The target is a lysozyme inhibitor LprI-like N-terminal domain-containing protein from Pseudomonadaceae.

Target sequence: MKHPLLTIALMTAIAPFAVARNDSPAYSQCMQTAQSTLDMNNCNGAEIERQDARLNSAYKKAIAALEPAQQTQLRDAQRLWIKYRDANCKLYFSLTGGTIDQLNGAGCVLDMTKARADELLKLSEPA

Starting minibinder sequence: SEEEESIAEGLEDLLEAISDLIEIFKSAAEDDEGGEMSPSSLSLLLAVIGRAIRQYIVYYVDP

Predicted structure:
């Protein structure tokens, strides 16, 4: 009896962190087939809608997990976060003045929205 | 009241953000797209505007 299966399964343990922060499967498939900036704009637009829905759902879950005083604190923080993201991403939408800024601006919106949704979901988890 | 001022400020911020995005995309179309916004650029613009409107509703109107 041979033992060639000693321990190579360790190399797949890193992938879970990438999946936890990856875009939706539909976005990944869309970007894999995109051949132009215009194709990527379509992919990004659809993903912005999905990640906005995920953010708003995460917010509602977090609010439901909080007492009234903390609900007020979270609402205030979320309003400040929206202002910050809009200001931060506006820079990228106008950085060069050309349509390449649409990719970078959409990337900014997606990255910040995904990260905030993850933060809000963690707030909903049991301590 | 402070909450009424926050709701009004949120609406002003929303309208300014929408106006700014429209101008940014129009300016880019003039530079790169021959003066007419492509369907995919318009689709992205509408997605970003739609998100902005939903967020105002979620966090200011019906928080």
């Amino acid at each position: 009896m041979k033992h060639p299966l000693l321990t190579i399964a360790l190399m797949t343990a890193i992938a879970p962190f990438a999946v936890a922060r990856n875009d939706s499967p539909a976005y990944s498939q869309c970007m894999q087939t995109a051949q132009s900036t215009l194709d990527m704009n379509n992919c990004n637009g659809a993903e912005i809608e999905r990640q906005d829905a995920r953010l708003n759902s995460a917010y509602k879950k977090a609010i439901a997990a909080l007492e009234p005083a903390q609900q007020t604190q979270l609402r205030d923080a979320q309003r400040l976060w929206i202002k910050y993201r809009d200001a931060n991403c506006k820079l990228y939408f106008s950085l060069t003045g050309g349509t390449i800024d649409q990719l970078n601006g959409a990337g900014c919106v997606l990255d910040m929205t995904k990260a905030r949704a993850d933060e809000l979901l963690k707030l909903s988890e049991p301590a | 009241s402070e909450e009424e001022e926050s709701i009004a400020e949120g609406l002003e911020d929303l309208l300014e953000a929408i106006s700014d995005l429209i101008e940014i995309f129009k300016s880019a179309a003039e530079d790169d797209e021959g003066g007419e916004m492509s369907p995919s650029s318009l689709s992205l613009l509408l997605a970003v505007i739609g998100r902005a409107i939903r967020q105002y509703i979620v966090y200011y109107v019906d928080p």

All structures and binding effects described here are computational predictions, not measurements.

What happens when the binder's first helix is edited from D to G at position 20, where the aspartate lies against target K90 and forms a salt bridge with it? Computed binding goes down, so the starting sequence remains the working design. G20 hardly reaches K90. The lost charge pair is the likely cause, and glycine may also make the helix less stable.

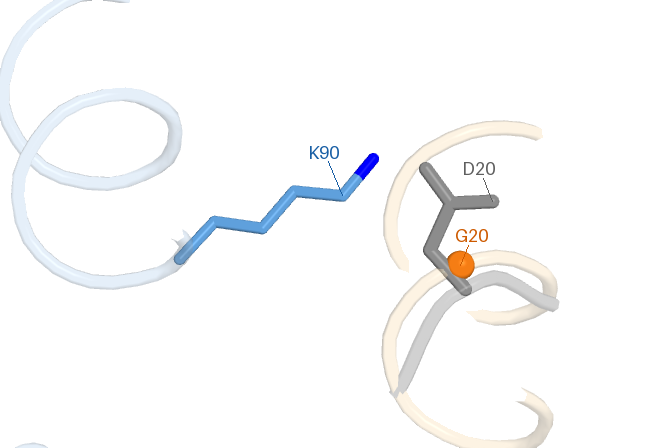
D to G at position 20 beside target K90, with the old side chain in gray, the new one in orange and target residues in blue. Here and below, any dashes link polar atoms that lie close in one sampled model; a bond that most other predictions lack is treated as absent in the text.

How does the binder respond to E to D at position 9, a first-helix site with no lasting target contact? Computed binding is about the same, and the edit is not kept. D9 finds no steady partner either, so shortening this acidic side chain seems to matter little.

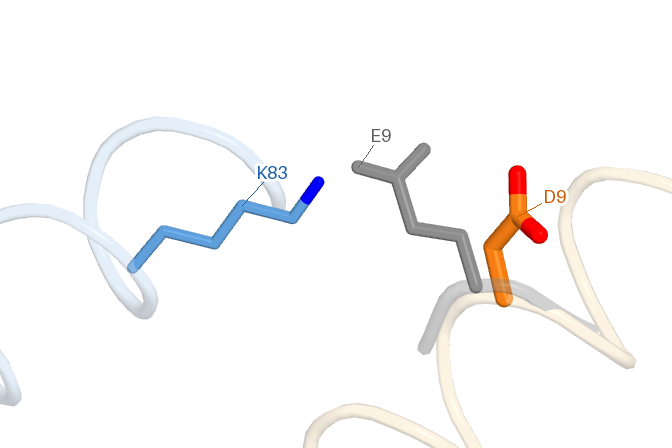
E to D at position 9, shown with target K83.

In the second helix, binder L44 rests against target N41, N44, Q102 and A106. What does L to Q at position 44 do? The modelled interface deteriorates sharply. Q44 trades that packing for a hydrogen bond to target N42. Elsewhere, binder R51 and R54 gain salt bridges to target E49, while the first helix loses contacts with target F93 and S94. Although its neighbors are mostly polar, leucine's nonpolar bulk appears to help seat both helices.

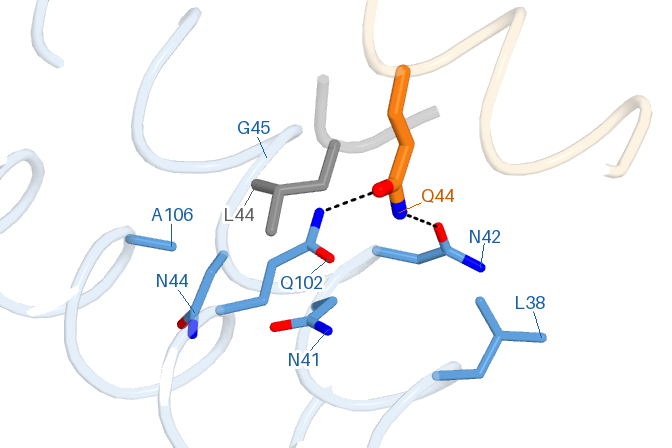
L to Q at position 44 among target N41, N42, N44, Q102 and A106.

What follows from F to L at position 25, where the first helix sets an aromatic ring against target F93 and Q102? This variant is expected to be a much weaker binder. It cannot be placed reliably on the target, so its contacts are unknown. Leucine is still hydrophobic, which suggests that the ring's size or flat shape matters.

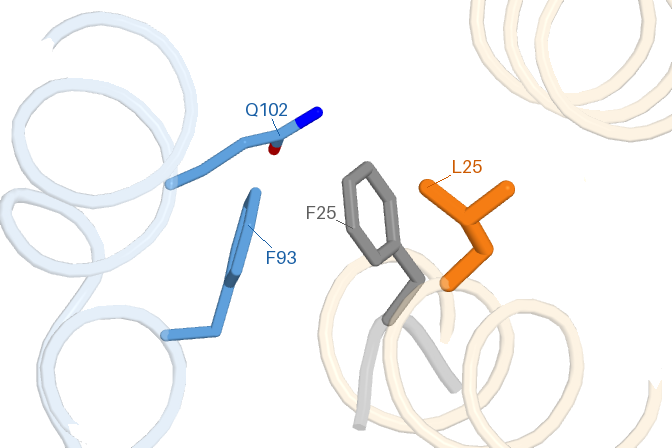
F to L at position 25, shown with target F93 and Q102.

Near the end of the second helix, binder Y60 lies against target R79. How does Y to Q at position 60 fare? The calculation disfavors it. Q60 only grazes R79, and the binder also loses the salt bridge from D13 to target K83 and the contact from L21 to target F93. A broad ring probably gives the arginine a better packing surface than an amide does.

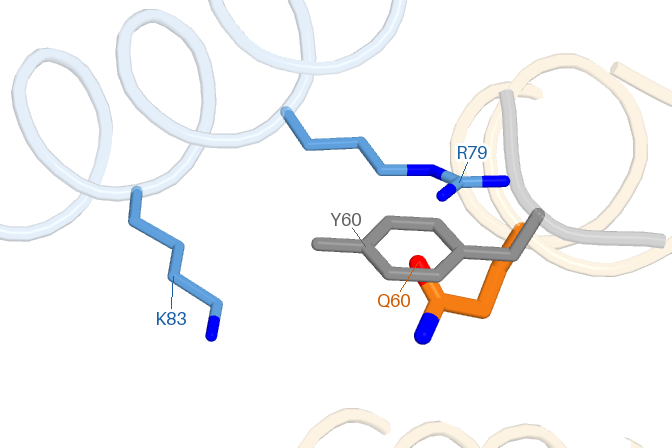
Y to Q at position 60 near target R79 and K83.

Binder A17, in the first helix, makes no consistent contact with the target. What is the effect of A to F at position 17? The modelled interface improves, and this variant becomes the working design. F17 reaches target D86 and K90, probably covering surface that alanine is too small to bury. Even charged side chains have carbon segments on which a ring can rest.

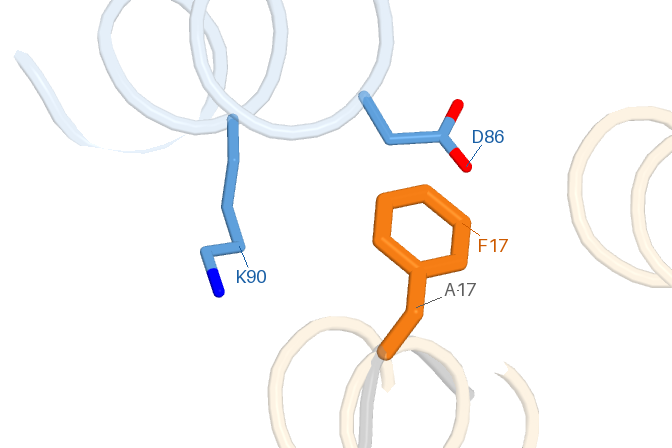
A to F at position 17 beside target D86 and K90.

What about S to Q at position 40, where the serine touches target L38 from early in the second helix? Predicted binding hardly moves, and the working design keeps serine. Q40 contacts target N42 as well as L38, but the extra contact brings no clear benefit.

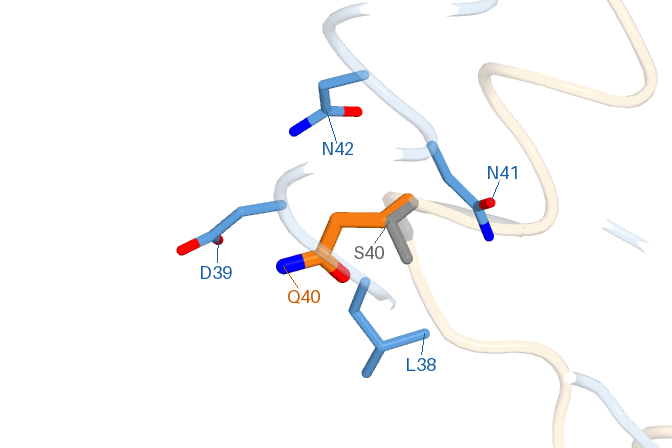
S to Q at position 40 near target L38, D39, N41 and N42.

How does Y to R at position 60, replacing the ring that rests on target R79, affect the complex? The edit is predicted to weaken binding. R60 still lies against R79, but now two positive charges sit close together, and binder E3 loses its salt bridge to that target arginine. Repulsion plausibly adds to the cost of losing the ring.

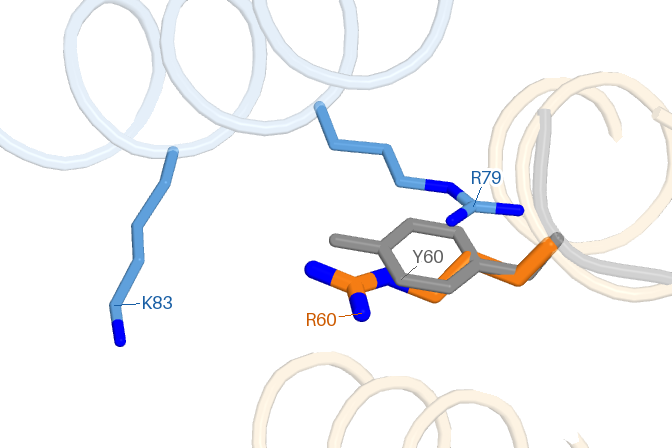
Y to R at position 60 near target R79 and K83.

Binder Y59, in the second helix, nestles against the target's N56, Y59, Q78 and I82, with a hydrogen bond to N56 and a backbone hydrogen bond to target R79. What does Y to F at position 59 change? Computed binding goes down. F59 keeps the backbone bond and most of the packing, touching target L55 instead of N56, but the hydrogen bond to N56 is gone. The missing hydroxyl is the simplest explanation, though distant binder D32 also loses some contact with target G98 and T99.

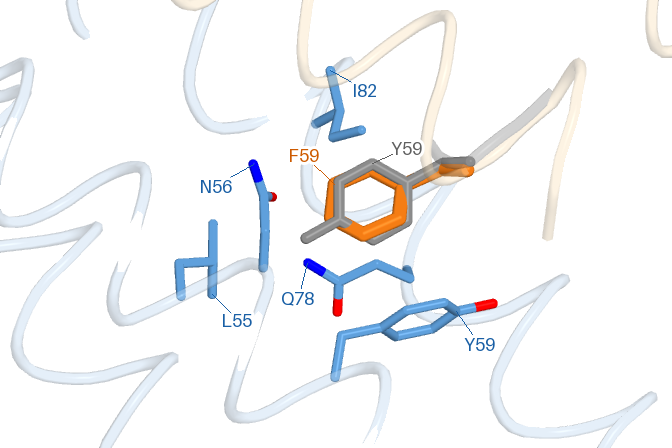
Y to F at binder position 59 among the target's L55, N56, Y59, Q78 and I82.

What happens when F to N at position 25 is combined with E to D at position 33? The original ring meets target F93 and Q102, while the glutamate, in the loop between the binder's helices, touches target T99. The pair is strongly disfavored by the calculation, and no trustworthy bound arrangement emerges. The two effects cannot be separated, although the result resembles the earlier loss of the F25 ring.

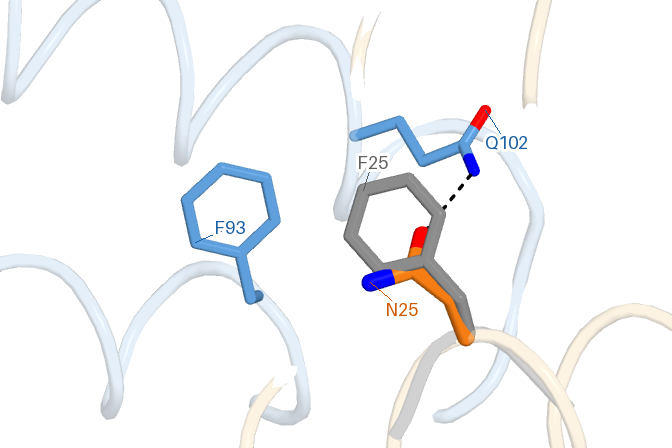
F to N at position 25, shown with target F93 and Q102.

In the second helix, binder R51 lies against target I48, D52 and R85, forming a salt bridge with target D86 while sitting near the positive charge of R85. How does R to M at position 51 compare? The variant is expected to be a stronger binder and becomes the working design, with F17 retained. M51 contacts target I48, D52, R85 and V109, and binder V58 now reaches target Y59. Keeping a long side chain while removing the repulsion apparently outweighs the lost salt bridge.

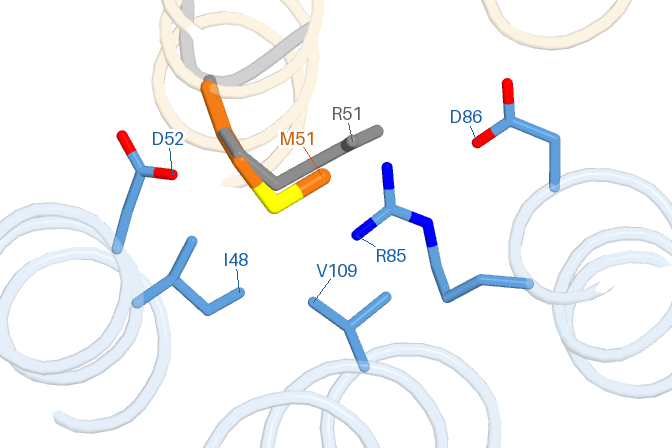
R to M at position 51 among target I48, D52, R85, D86 and V109.

Binder F17 covers target D86 and K90, and binder Q55, in the second helix, forms hydrogen bonds with target D52 and R85. What comes of F to E at position 17 together with Q to D at position 55? Computed binding stays about level, and the working design is unchanged. E17 forms a salt bridge with target K90 but lies against the acidic D86. D55 pairs with target R85, hydrogen bonds to N56 and touches I82, but sits near the acidic D52. Binder Y59 also gains a hydrogen bond to target Q78. Gains and losses may cancel, either within each site or between the two.

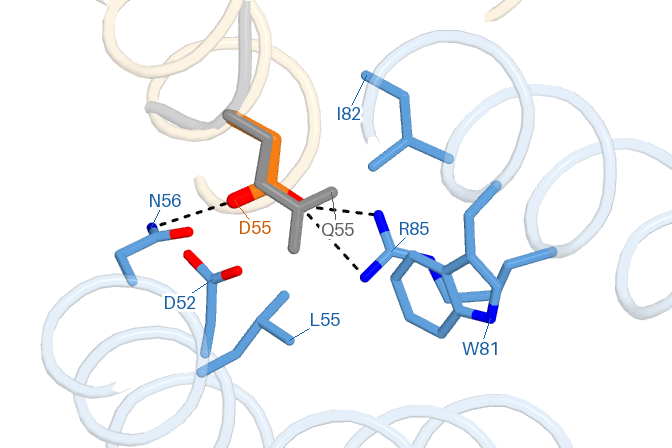
Q to D at position 55 among target D52, N56, I82 and R85.

What is the result of M to Y at position 51 with Y to D at position 60? Beforehand, the methionine contacts target I48, D52, R85 and V109, and the tyrosine rests on target R79. The modelled interface deteriorates. Y51 keeps methionine's partners and adds hydrogen bonds to target R85 and T113, while D60 forms a salt bridge with R79. However, binder E3 loses its own bridge to R79, and binder I24 and L44 lose contact with target K90 and N44, respectively. Losing the ring at position 60 would fit the earlier variants, but either edit could be responsible.

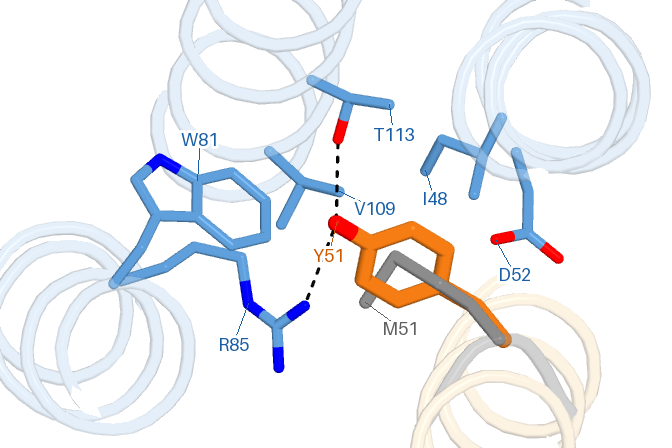
M to Y at position 51 among target I48, D52, R85, V109 and T113.

How does the binder fare with L to T at position 44, where leucine meets target N41, N44, Q102 and A106? This edit is predicted to weaken binding. T44 only brushes N41 and A106, and a salt bridge that binder E9 makes to target K83 in the working design disappears. Threonine is probably too short and polar to fill the site, consistent with the preference for nonpolar bulk suggested by glutamine.

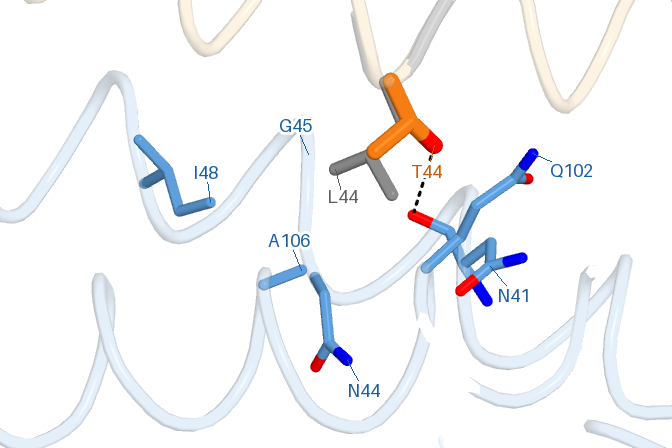
L to T at position 44 among target N41, N44, Q102 and A106.

What if Y to F at position 59 accompanies Y to L at position 60? The first tyrosine hydrogen bonds to target N56 and, through its backbone, R79, while touching the target's Y59, Q78 and I82; the second lies on R79. The calculation disfavors the combination. F59 keeps that packing and adds target L55 but makes neither hydrogen bond. L60 still touches R79, yet binder E3 and E9 lose their salt bridges. The edit at position 59 is already unfavorable alone, so leucine's share is uncertain.

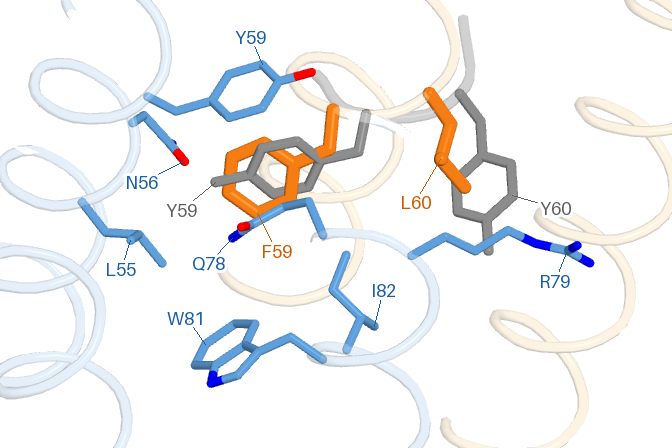
Y to F at position 59 and Y to L at position 60 near the target's L55, N56, Y59, Q78, R79 and I82.

Binder S27, in the first helix, just skims target G97, and the terminal P63 rests on target R75. What do S to K at position 27 and P to N at position 63 do together? The modelled interface holds steady, and neither edit is kept. K27 remains at the fringe of G97 and N63 still touches R75, suggesting that both sites tolerate some variation.

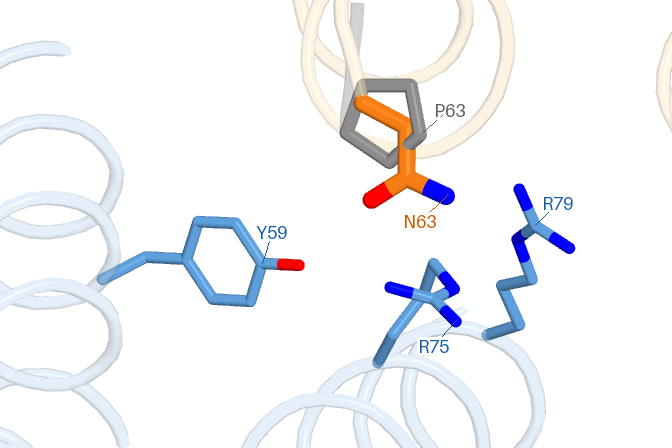
P to N at position 63 near target Y59, R75 and R79.

How does D to K at position 31 perform alongside Q to D at position 55? The aspartate, late in the first helix, scarcely reaches target G97, while the glutamine hydrogen bonds to target D52 and R85. Computed binding goes up, and both edits enter the working design. K31 forms a hydrogen bond to the backbone of target T96. D55 again pairs with target R85, bonds to N56 and touches I82 despite the nearby negative charge of D52, and binder Y59 gains a bond to target Q78. These contacts plausibly outweigh the loss of binder E9's bridge to target K83, but neither edit is tested alone.

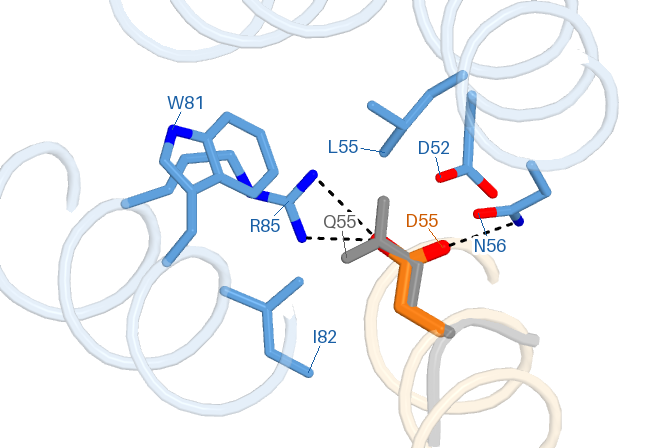
Q to D at position 55, shown with target D52, N56, I82 and R85.

That variant is the best overall and is expected to be a much stronger binder than the start. It carries A to F at position 17, D to K at position 31, R to M at position 51 and Q to D at position 55.

Final sequence: SEEEESIAEGLEDLLEFISDLIEIFKSAAEKDEGGEMSPSSLSLLLAVIGMAIRDYIVYYVDP

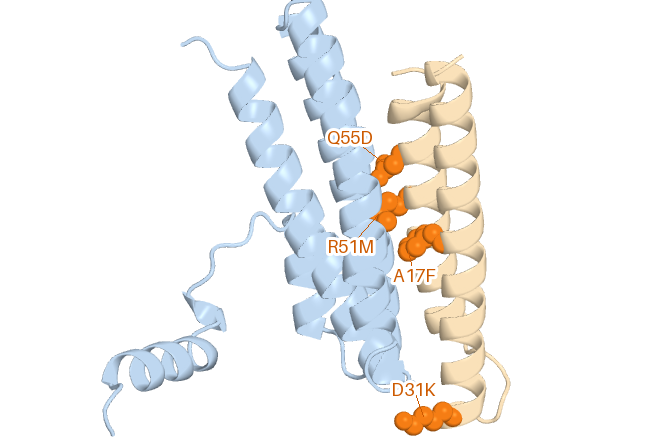
The final complex, with the target in pale blue, the binder in pale orange and side chains that differ from the start as orange spheres.

Along the binder's first helix, the predictions favor an aromatic ring at position 25 against target F93 and Q102, another at 17 over target D86 and K90, and an acid at 20 to pair with K90. Along the second, they favor leucine's nonpolar bulk at 44, an uncharged, flexible methionine at 51, and tyrosines at 59 and 60, the first offering a hydroxyl to target N56 and the second a ring to target R79. Lysine at 31 and aspartate at 55 are favored as a pair, while positions 9, 27, 40 and 63 tolerate the edits tried.

The predictions argue against removing the rings at 25 and 60 or the hydroxyl at 59, using glycine at 20 or a polar residue at 44, and placing positive charge beside target R79 or R85. On this modelled surface, an added hydrogen bond or salt bridge does not reliably make up for lost packing.